The target, a HepT-like domain-containing protein from Microcystis: MTNLSIQDRINQELNKIFQALQQLEIFLRELSHQSNVMYQNALINSIALNLHGVYTGIERIFEAIAKKIDQRFPTGDKWHRDLLEQMSVDIPRVRKAVITEETRLILDELRRFRQIED

The starting binder, a nanobody numbered sequentially along its chain: QVQLQESGGGLVAAGGSLRLSCAASGNTSNIFAMGWYRQAPGKERELVASITYDGSTYYADSVKGRFTISRDNAKNTVYLAMASLKPEDTAVYYCAAQDRFALLDLGPFLFGGYYWGQGTQVTVSS

This is the structural model for those sequences.
């Protein structure tokens, strides 16, 4: 078995996202109790790595939705931002919005933190 | 629309064992993961163990080798087998469930997108 269904691909990415969010919860709790600057810096770097992983995992799911369900993938220099916009709108007779506007804004901030564009 | 019911808590001597159960009911089709948190008096709630829909597990370092999480998909029930219990394991244990949609829509998750049970008391006497 070399081909994954869109459902299996989404579930694999969701598992990675869940694990990254669990690690974020753990590191944020530990950071709130840590006074050692070296450990604080290590925790901050680990948090950043996991936030990047969360965004990357979500973006991969959105790419799969755009390609396999919407059958339209944004192109051009701002395709990352355009992909987030595409996921935030209903597509008549195809699907409802995948994310709210509030979530789109949060994801756009994570995208900028990752420094993918803009 | 998801309800979680814990059972199996109680008083046990140090070195003893308990098995917690958490049954999920209601609109359970979108549950991606379930797990156990615990909160001792005066302390923050902490993650103990979790299990995803595909059986992947996580354990806090403080319980590795002593606790085992498992899932019965047919019953939408999660179990926490606790062995070699120590007085520091004394806490209220809460079952939690994570919705698949909350993972994609980060707003609810970042601000508490879990379903929670009412908690079950585990007391380990020295």
């Amino acid at each position: 078995m070399t081909n994954l269904s869109i459902q299996d691909r989404i579930n694999q990415e969701l598992n990675k996202i869940f694990q990254a969010l669990q690690q974020l919860e753990i590191f944020l709790r530990e950071l709130s109790h840590q006074s050692n600057v070296m450990y604080q810096n290590a925790l901050i770097n680990s948090i950043a790595l996991n936030l990047h992983g969360v965004y990357t995992g979500i973006e991969r799911i959105f790419e799969a939705i755009a390609k396999k369900i919407d059958q339209r993938f944004p192109t051009g220099d701002k395709w990352h931002r355009d992909l987030l916009e595409q996921m935030s709108v209903d597509i008549p007779r195809v699907r409802k919005a995948v994310i709210t506007e509030e979530t789109r804004l949060i994801l756009d901030e994570l995208r900028r933190f990752r420094q993918i564009e803009d | 629309q998801v309800q979680l019911q814990e059972s199996g808590g109680g008083l046990v001597a140090a070195g003893g064992s308990l098995r917690l159960s958490c049954a999920a009911s209601g609109n359970t089709s979108n549950i991606f993961a379930m797990g156990w948190y615990r909160q001792a008096p005066g302390k923050e709630r902490e993650l103990v163990a979790s299990i995803t829909y595909d059986g992947s597990t996580y354990y806090a370092d403080s319980v590795k080798g002593r606790f085992t999480i498992s899932r019965d998909n047919a019953k939408n029930t999660v179990y926490l087998a606790m062995a070699s219990l120590k007085p520091e394991d004394t806490a209220v244990y809460y079952c939690a469930a994570q919705d698949r949609f909350a993972l994609l829509d980060l707003g609810p998750f970042l601000f508490g997108g879990y379903y929670w049970g009412q908690g079950t008391q585990v007391t380990v006497s020295s």

The site is mostly helical. Target L14, F18, L21, I58, I61 and L107 offer a hydrophobic surface, met mainly by the binder's CDR3 with help from CDR1 and CDR2. Polar target residues N11, N15, Q22, E25 and R29 and the A97–T100 loop complete it, and the binder's framework reaches Q22, E25 and R29. All structures here are computed, and every gain or loss in binding is a model's prediction rather than a measurement.

## Step 1: D105N, F109M

Following D105N and F109M in CDR3, the predicted complex is far more stable. Binder D105 hydrogen-bonds to target T100 and T103. N105 keeps those bonds, adds others to the backbone of target V98 and T100, and rests against I99 and T103, plausibly because an amide can donate hydrogen bonds where a carboxylate cannot. The flexible M109 retains the old ring's contact with target L21 and also reaches L24 and L51. Either change could be responsible, and both enter the baseline, our best design so far.

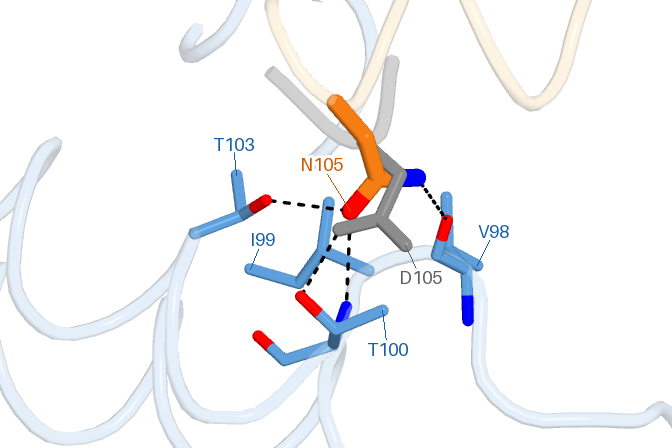
D105N beside target V98, I99, T100 and T103, with the old side chain gray, the new one orange and the target's residues blue. The close-ups each come from a single predicted structure, whose polar contacts are dashed; a bond that most other predictions lack is treated as absent in the text.

## Step 2: S50T, T52I, L106E, F111Y

The variant with S50T, T52I, L106E and F111Y is predicted to be a far weaker binder, with no reliable docking. In the baseline, CDR2's S50 hydrogen-bonds to target Q22 and T52 lies against target F18, while in CDR3, L106 meets target L107 and F111 has no lasting contact. Putting glutamate against a leucine is my main suspect, though these changes cannot be separated.

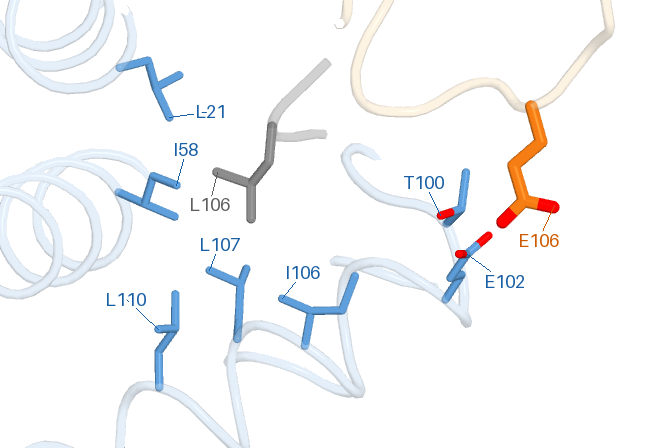
L106E overlaid on the baseline pose, near target I58, I106, L107 and L110.

## Step 3: Y58E

In the Y58E variant, the modelled interaction is greatly weakened, and the binder finds no settled position. The CDR2 tyrosine lies across target Q22 and I26. Glutamate offers a charge in place of that broad ring, so I infer that this spot needs nonpolar surface.

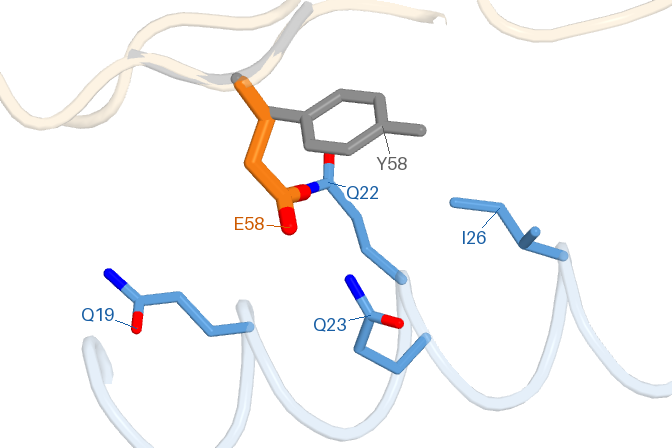
Y58E overlaid on the baseline pose, near target Q22, Q23 and I26.

## Step 4: D54N, F101L, L104S, Y114L

Once D54N, F101L, L104S and Y114L are introduced, the predicted interaction weakens sharply and the pose becomes uncertain. Binder D54 only grazes target N15, as F101 does the target loop. The likelier costs are in CDR3: serine cannot match L104's coverage of target L14 and I61, and leucine cannot make Y114's hydrogen bond to target E25.

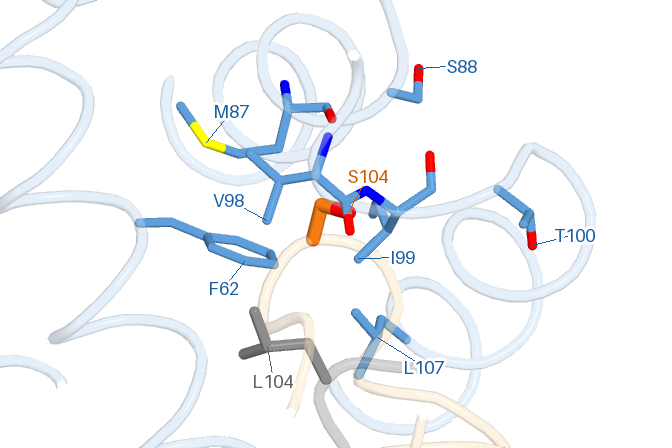
L104S overlaid on the baseline pose, near target F62, V98, I99 and L107.

## Step 5: F32Y, S50N, T52P, L104Y

With F32Y, S50N, T52P and L104Y, the binder is expected to bind much less strongly, and cannot be placed with confidence. CDR1's F32 normally covers target L14, N15 and F18, and binder L104 shares L14. Tyrosines may crowd this patch, while proline could distort CDR2 and asparagine could upset binder S50's bond to target Q22.

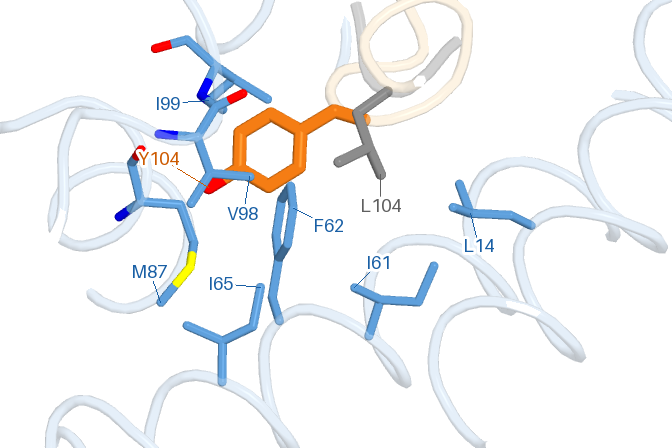
L104Y overlaid on the baseline pose, near target L14, I61 and F62.

## Step 6: D54G, R100K, F101P, M109F

Following D54G, R100K, F101P and M109F, the computed complex is far less stable. Binder K100 preserves arginine's contacts with target N11 and L14, but G54 and P101 lose the light contacts of their predecessors. F109 holds none of methionine's contacts with target L21, L24 and L51, and the framework's E46 loses its salt bridge to target R29. Proline may reshape CDR3, but no change is tested alone.

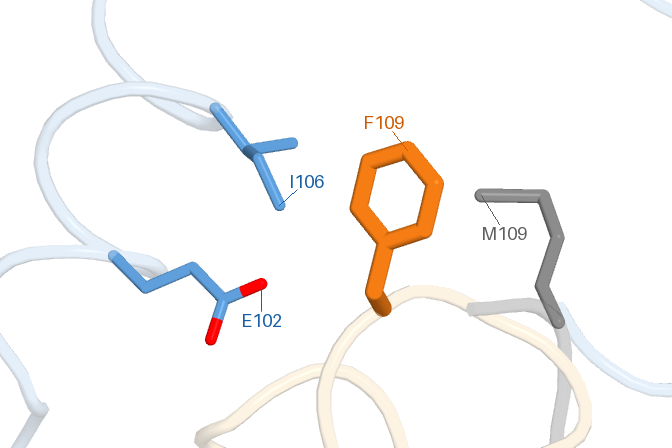
M109F with the baseline binder overlaid on the variant's pose, near target E102 and I106.

## Step 7: L103I

The L103I variant is predicted to be the stronger binder. This CDR3 residue keeps target L14 and F18 and now reaches I17 too, suggesting that isoleucine's branching fits the helix face better. Binder F32 shifts from target F18 to N11, and binder E46 loses its salt bridge to target R29, which is evidently dispensable. I103 joins the baseline.

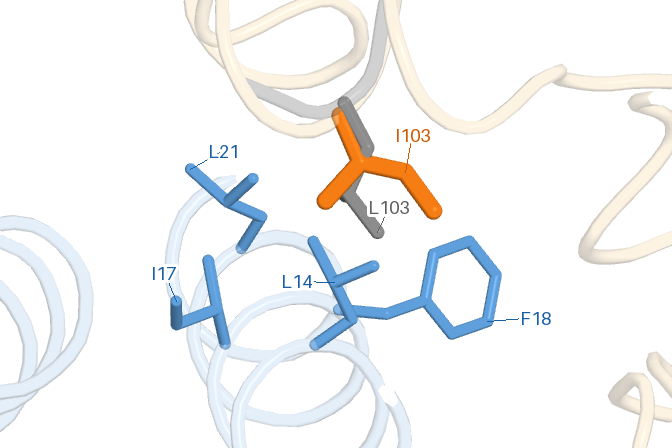
L103I beside target L14, I17, F18 and L21.

## Step 8: T28I, R100Y, M109F, F111Q

With T28I, R100Y, M109F and F111Q, the modelled interaction is greatly weakened. Binder positions 28 and 111 have no lasting target contact before or after. Y100 stays on target L14 but loses arginine's hydrogen bond to N11, and binder L106 slips off target L107. Yet F109 touches target L24, L28 and L51, where methionine now touches only L24, so the contacts do not readily explain so large a drop.

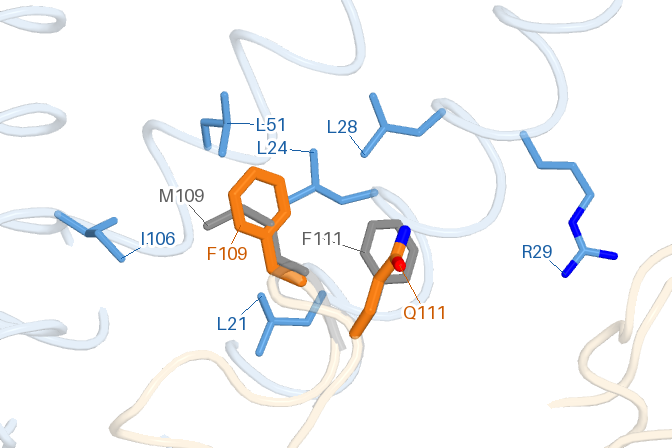
M109F and F111Q, with target L21, L24, L28, R29 and L51.

## Step 9: D54T, L110S

Once D54T and L110S are introduced, predicted binding weakens sharply, leaving no dependable pose. In the baseline, CDR2's D54 brushes target N15 and CDR3's L110 leans on target I106. Serine would give up that hydrophobic contact, but the pair does not tell us which change matters.

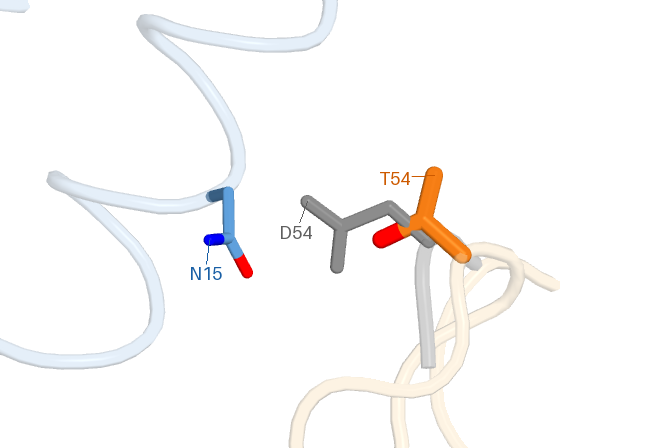
D54T overlaid on the baseline pose, near target N15.

## Step 10: S50Y, D54T, I103T, L106I

Given S50Y, D54T, I103T and L106I, the binder is expected to bind far less strongly, and its placement is unresolved. Threonine at binder 103 brings a hydroxyl to target L14, I17 and F18, and tyrosine is bulky for binder S50's place beside target Q22. L106I also reshapes a side chain lying against target T103, I106 and L107. Any of these could contribute.

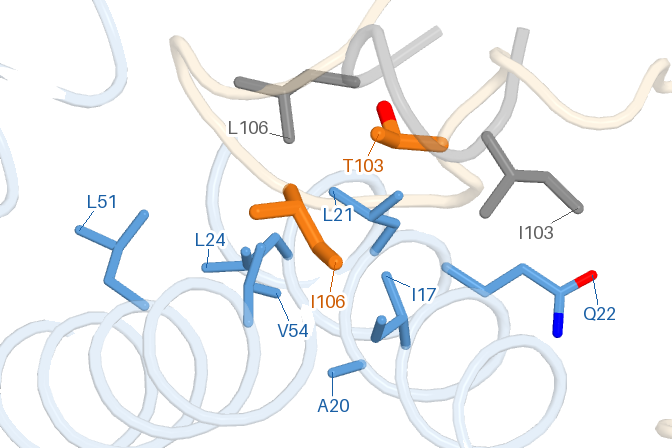
L106I and I103T overlaid on the baseline pose, near target I17, L21, L51 and V54.

## Step 11: L110S

Following L110S alone, the predicted complex is less stable. The binder's leucine touches target I106, whereas serine keeps no consistent contact, so the loss probably reflects missing hydrophobic surface. It is milder than in step 9, suggesting that D54T adds to the damage in that pairing.

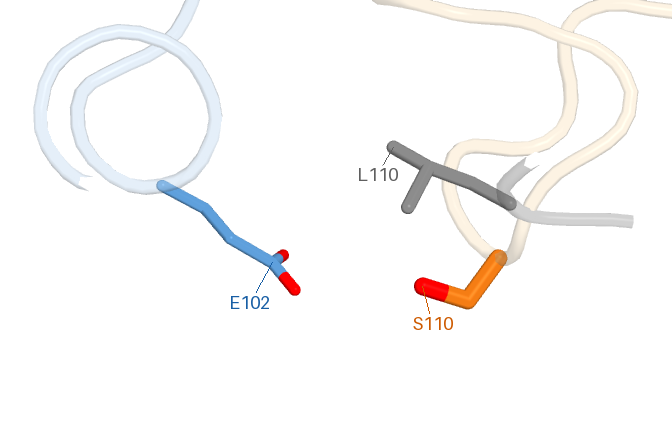
L110S with the baseline binder overlaid on the variant's pose, near target E102.

## Step 12: T52D, Y58M

The variant with T52D and Y58M is predicted to be a much weaker binder, with no convincing pose. Binder T52 now hydrogen-bonds to target N15 while touching F18, and aspartate would put a charge beside that ring. Methionine also removes the aromatic surface that binder Y58 lays on target I26. Both are plausible costs.

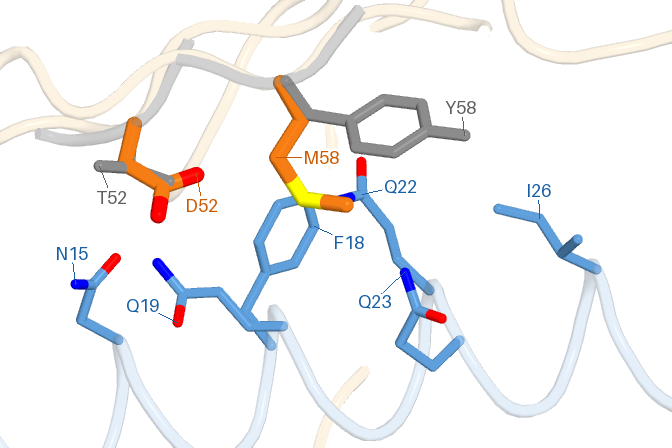
T52D and Y58M overlaid on the baseline pose, near target N15, F18, Q22 and I26.

## Step 13: D54T, Y58F, L106M, P108S

With D54T, Y58F, L106M and P108S, the modelled interaction is strengthened. Binder T54 touches target N11 and N15 and hydrogen-bonds to N15, which aspartate only skims. F58 keeps target I26 and adds Q23, so the hydroxyl seems unnecessary. Binder M106 gives up target T103, keeps I106 and L107, and extends to V54 and L110, as suits a long, flexible hydrophobe. S108 loses proline's contact with target L21.

All these changes enter the baseline, with no way to divide the credit. Since D54T also appears in steps 9 and 10, its effect may depend on the changes around it.

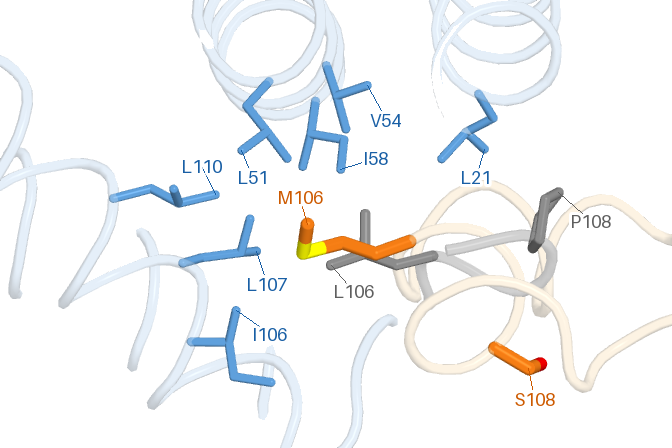
L106M and P108S, with target L21, V54, I106, L107 and L110.

## Step 14: S56N, M106N

Once S56N and M106N are introduced, the predicted interaction weakens greatly and the docking becomes unreliable. CDR2's S56 has only a glancing contact with target N15, whereas binder M106 sits among target V54, I106, L107 and L110. A short, polar amide in those aliphatic surroundings is the likelier problem, echoing step 2.

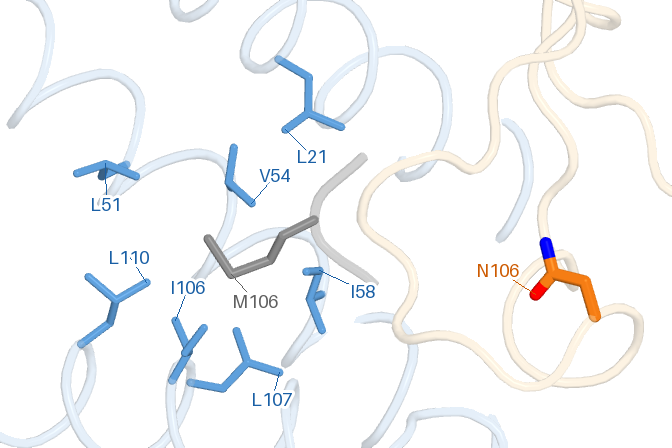
M106N overlaid on the baseline pose, near target V54, I106, L107 and L110.

## Step 15: T52V, F58P, F101V, L104F

With T52V, F58P, F101V and L104F, the binder is expected to bind much less strongly, and no pose is trustworthy. Valine cannot make binder T52's hydrogen bond to target N15. Binder F58 loses the ring that covers target Q23 and I26, and F101 the ring now resting on target V98 and T100. Phenylalanine may also be too large for binder L104's place against target L14 and I61.

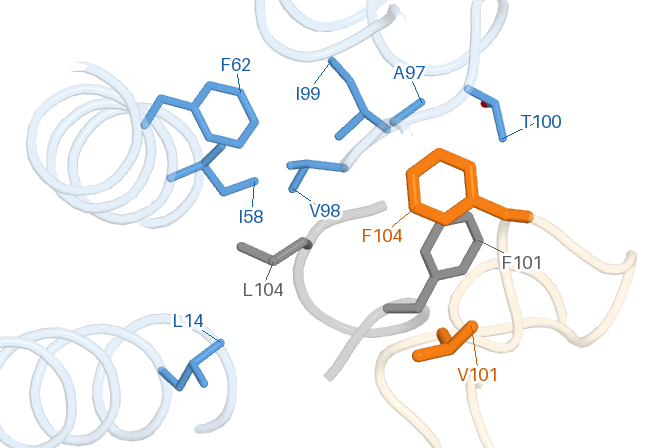
L104F and F101V overlaid on the baseline pose, near target L14, F62, V98 and T100.

## Step 16: F32N

Following F32N, the computed complex is far less stable, with no well-defined arrangement. The CDR1 phenylalanine spans target N11, L14 and N15. Asparagine might seem a match for the target's amides, but the result suggests that the ring's size and its cover over L14 matter more.

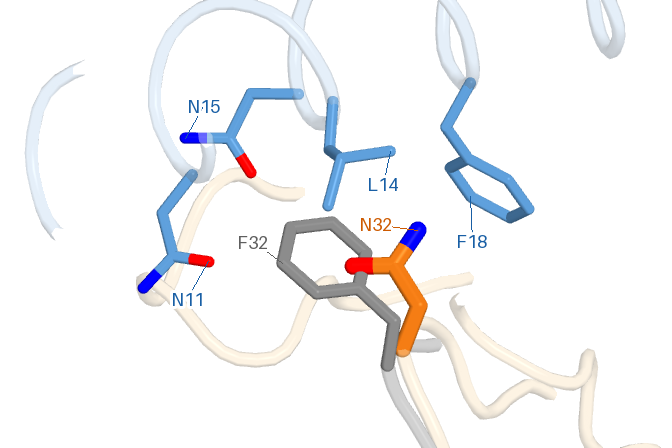
F32N overlaid on the baseline pose, near target N11, L14, N15 and F18.

## What the target wants

The best design is that of step 13, carrying D54T, Y58F, L103I, D105N, L106M, P108S and F109M. It is predicted to bind far better than the start, with a confidently modelled interface.

Its sequence: QVQLQESGGGLVAAGGSLRLSCAASGNTSNIFAMGWYRQAPGKERELVASITYTGSTFYADSVKGRFTISRDNAKNTVYLAMASLKPEDTAVYYCAAQDRFAILNMGSMLFGGYYWGQGTQVTVSS

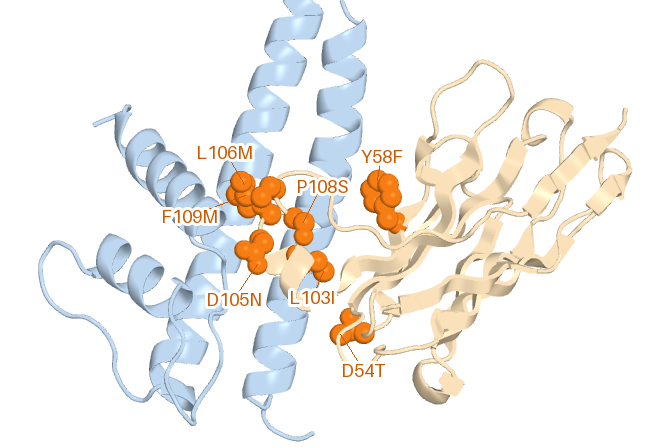
The final complex, with the target pale blue, the binder pale orange and the side chains that differ from the start as orange spheres.

The predictions favor aliphatic side chains in CDR3: isoleucine at 103 against target L14, I17 and F18, leucine at 104 against target L14 and I61, and methionine at 106 among target V54, I106, L107 and L110. They also favor keeping leucine at binder 110, and aromatic rings at binder 32, over target L14, and 58, over target I26. Around these, they favor neutral hydrogen-bonding groups, with binder N105 on the target loop's backbone, T52 and T54 on target N15, and S50 on target Q22. The framework's Y37 and E44 remain paired with target E25 and R29.

What the predictions most clearly disfavor is trading hydrophobic surface for a polar or charged group, as single changes show at binder 32, 58 and 110. Polar residues at 103 and 106, serine or aromatics at 104, and prolines at 52, 58 and 101 also look best avoided, though that evidence comes only from combined changes.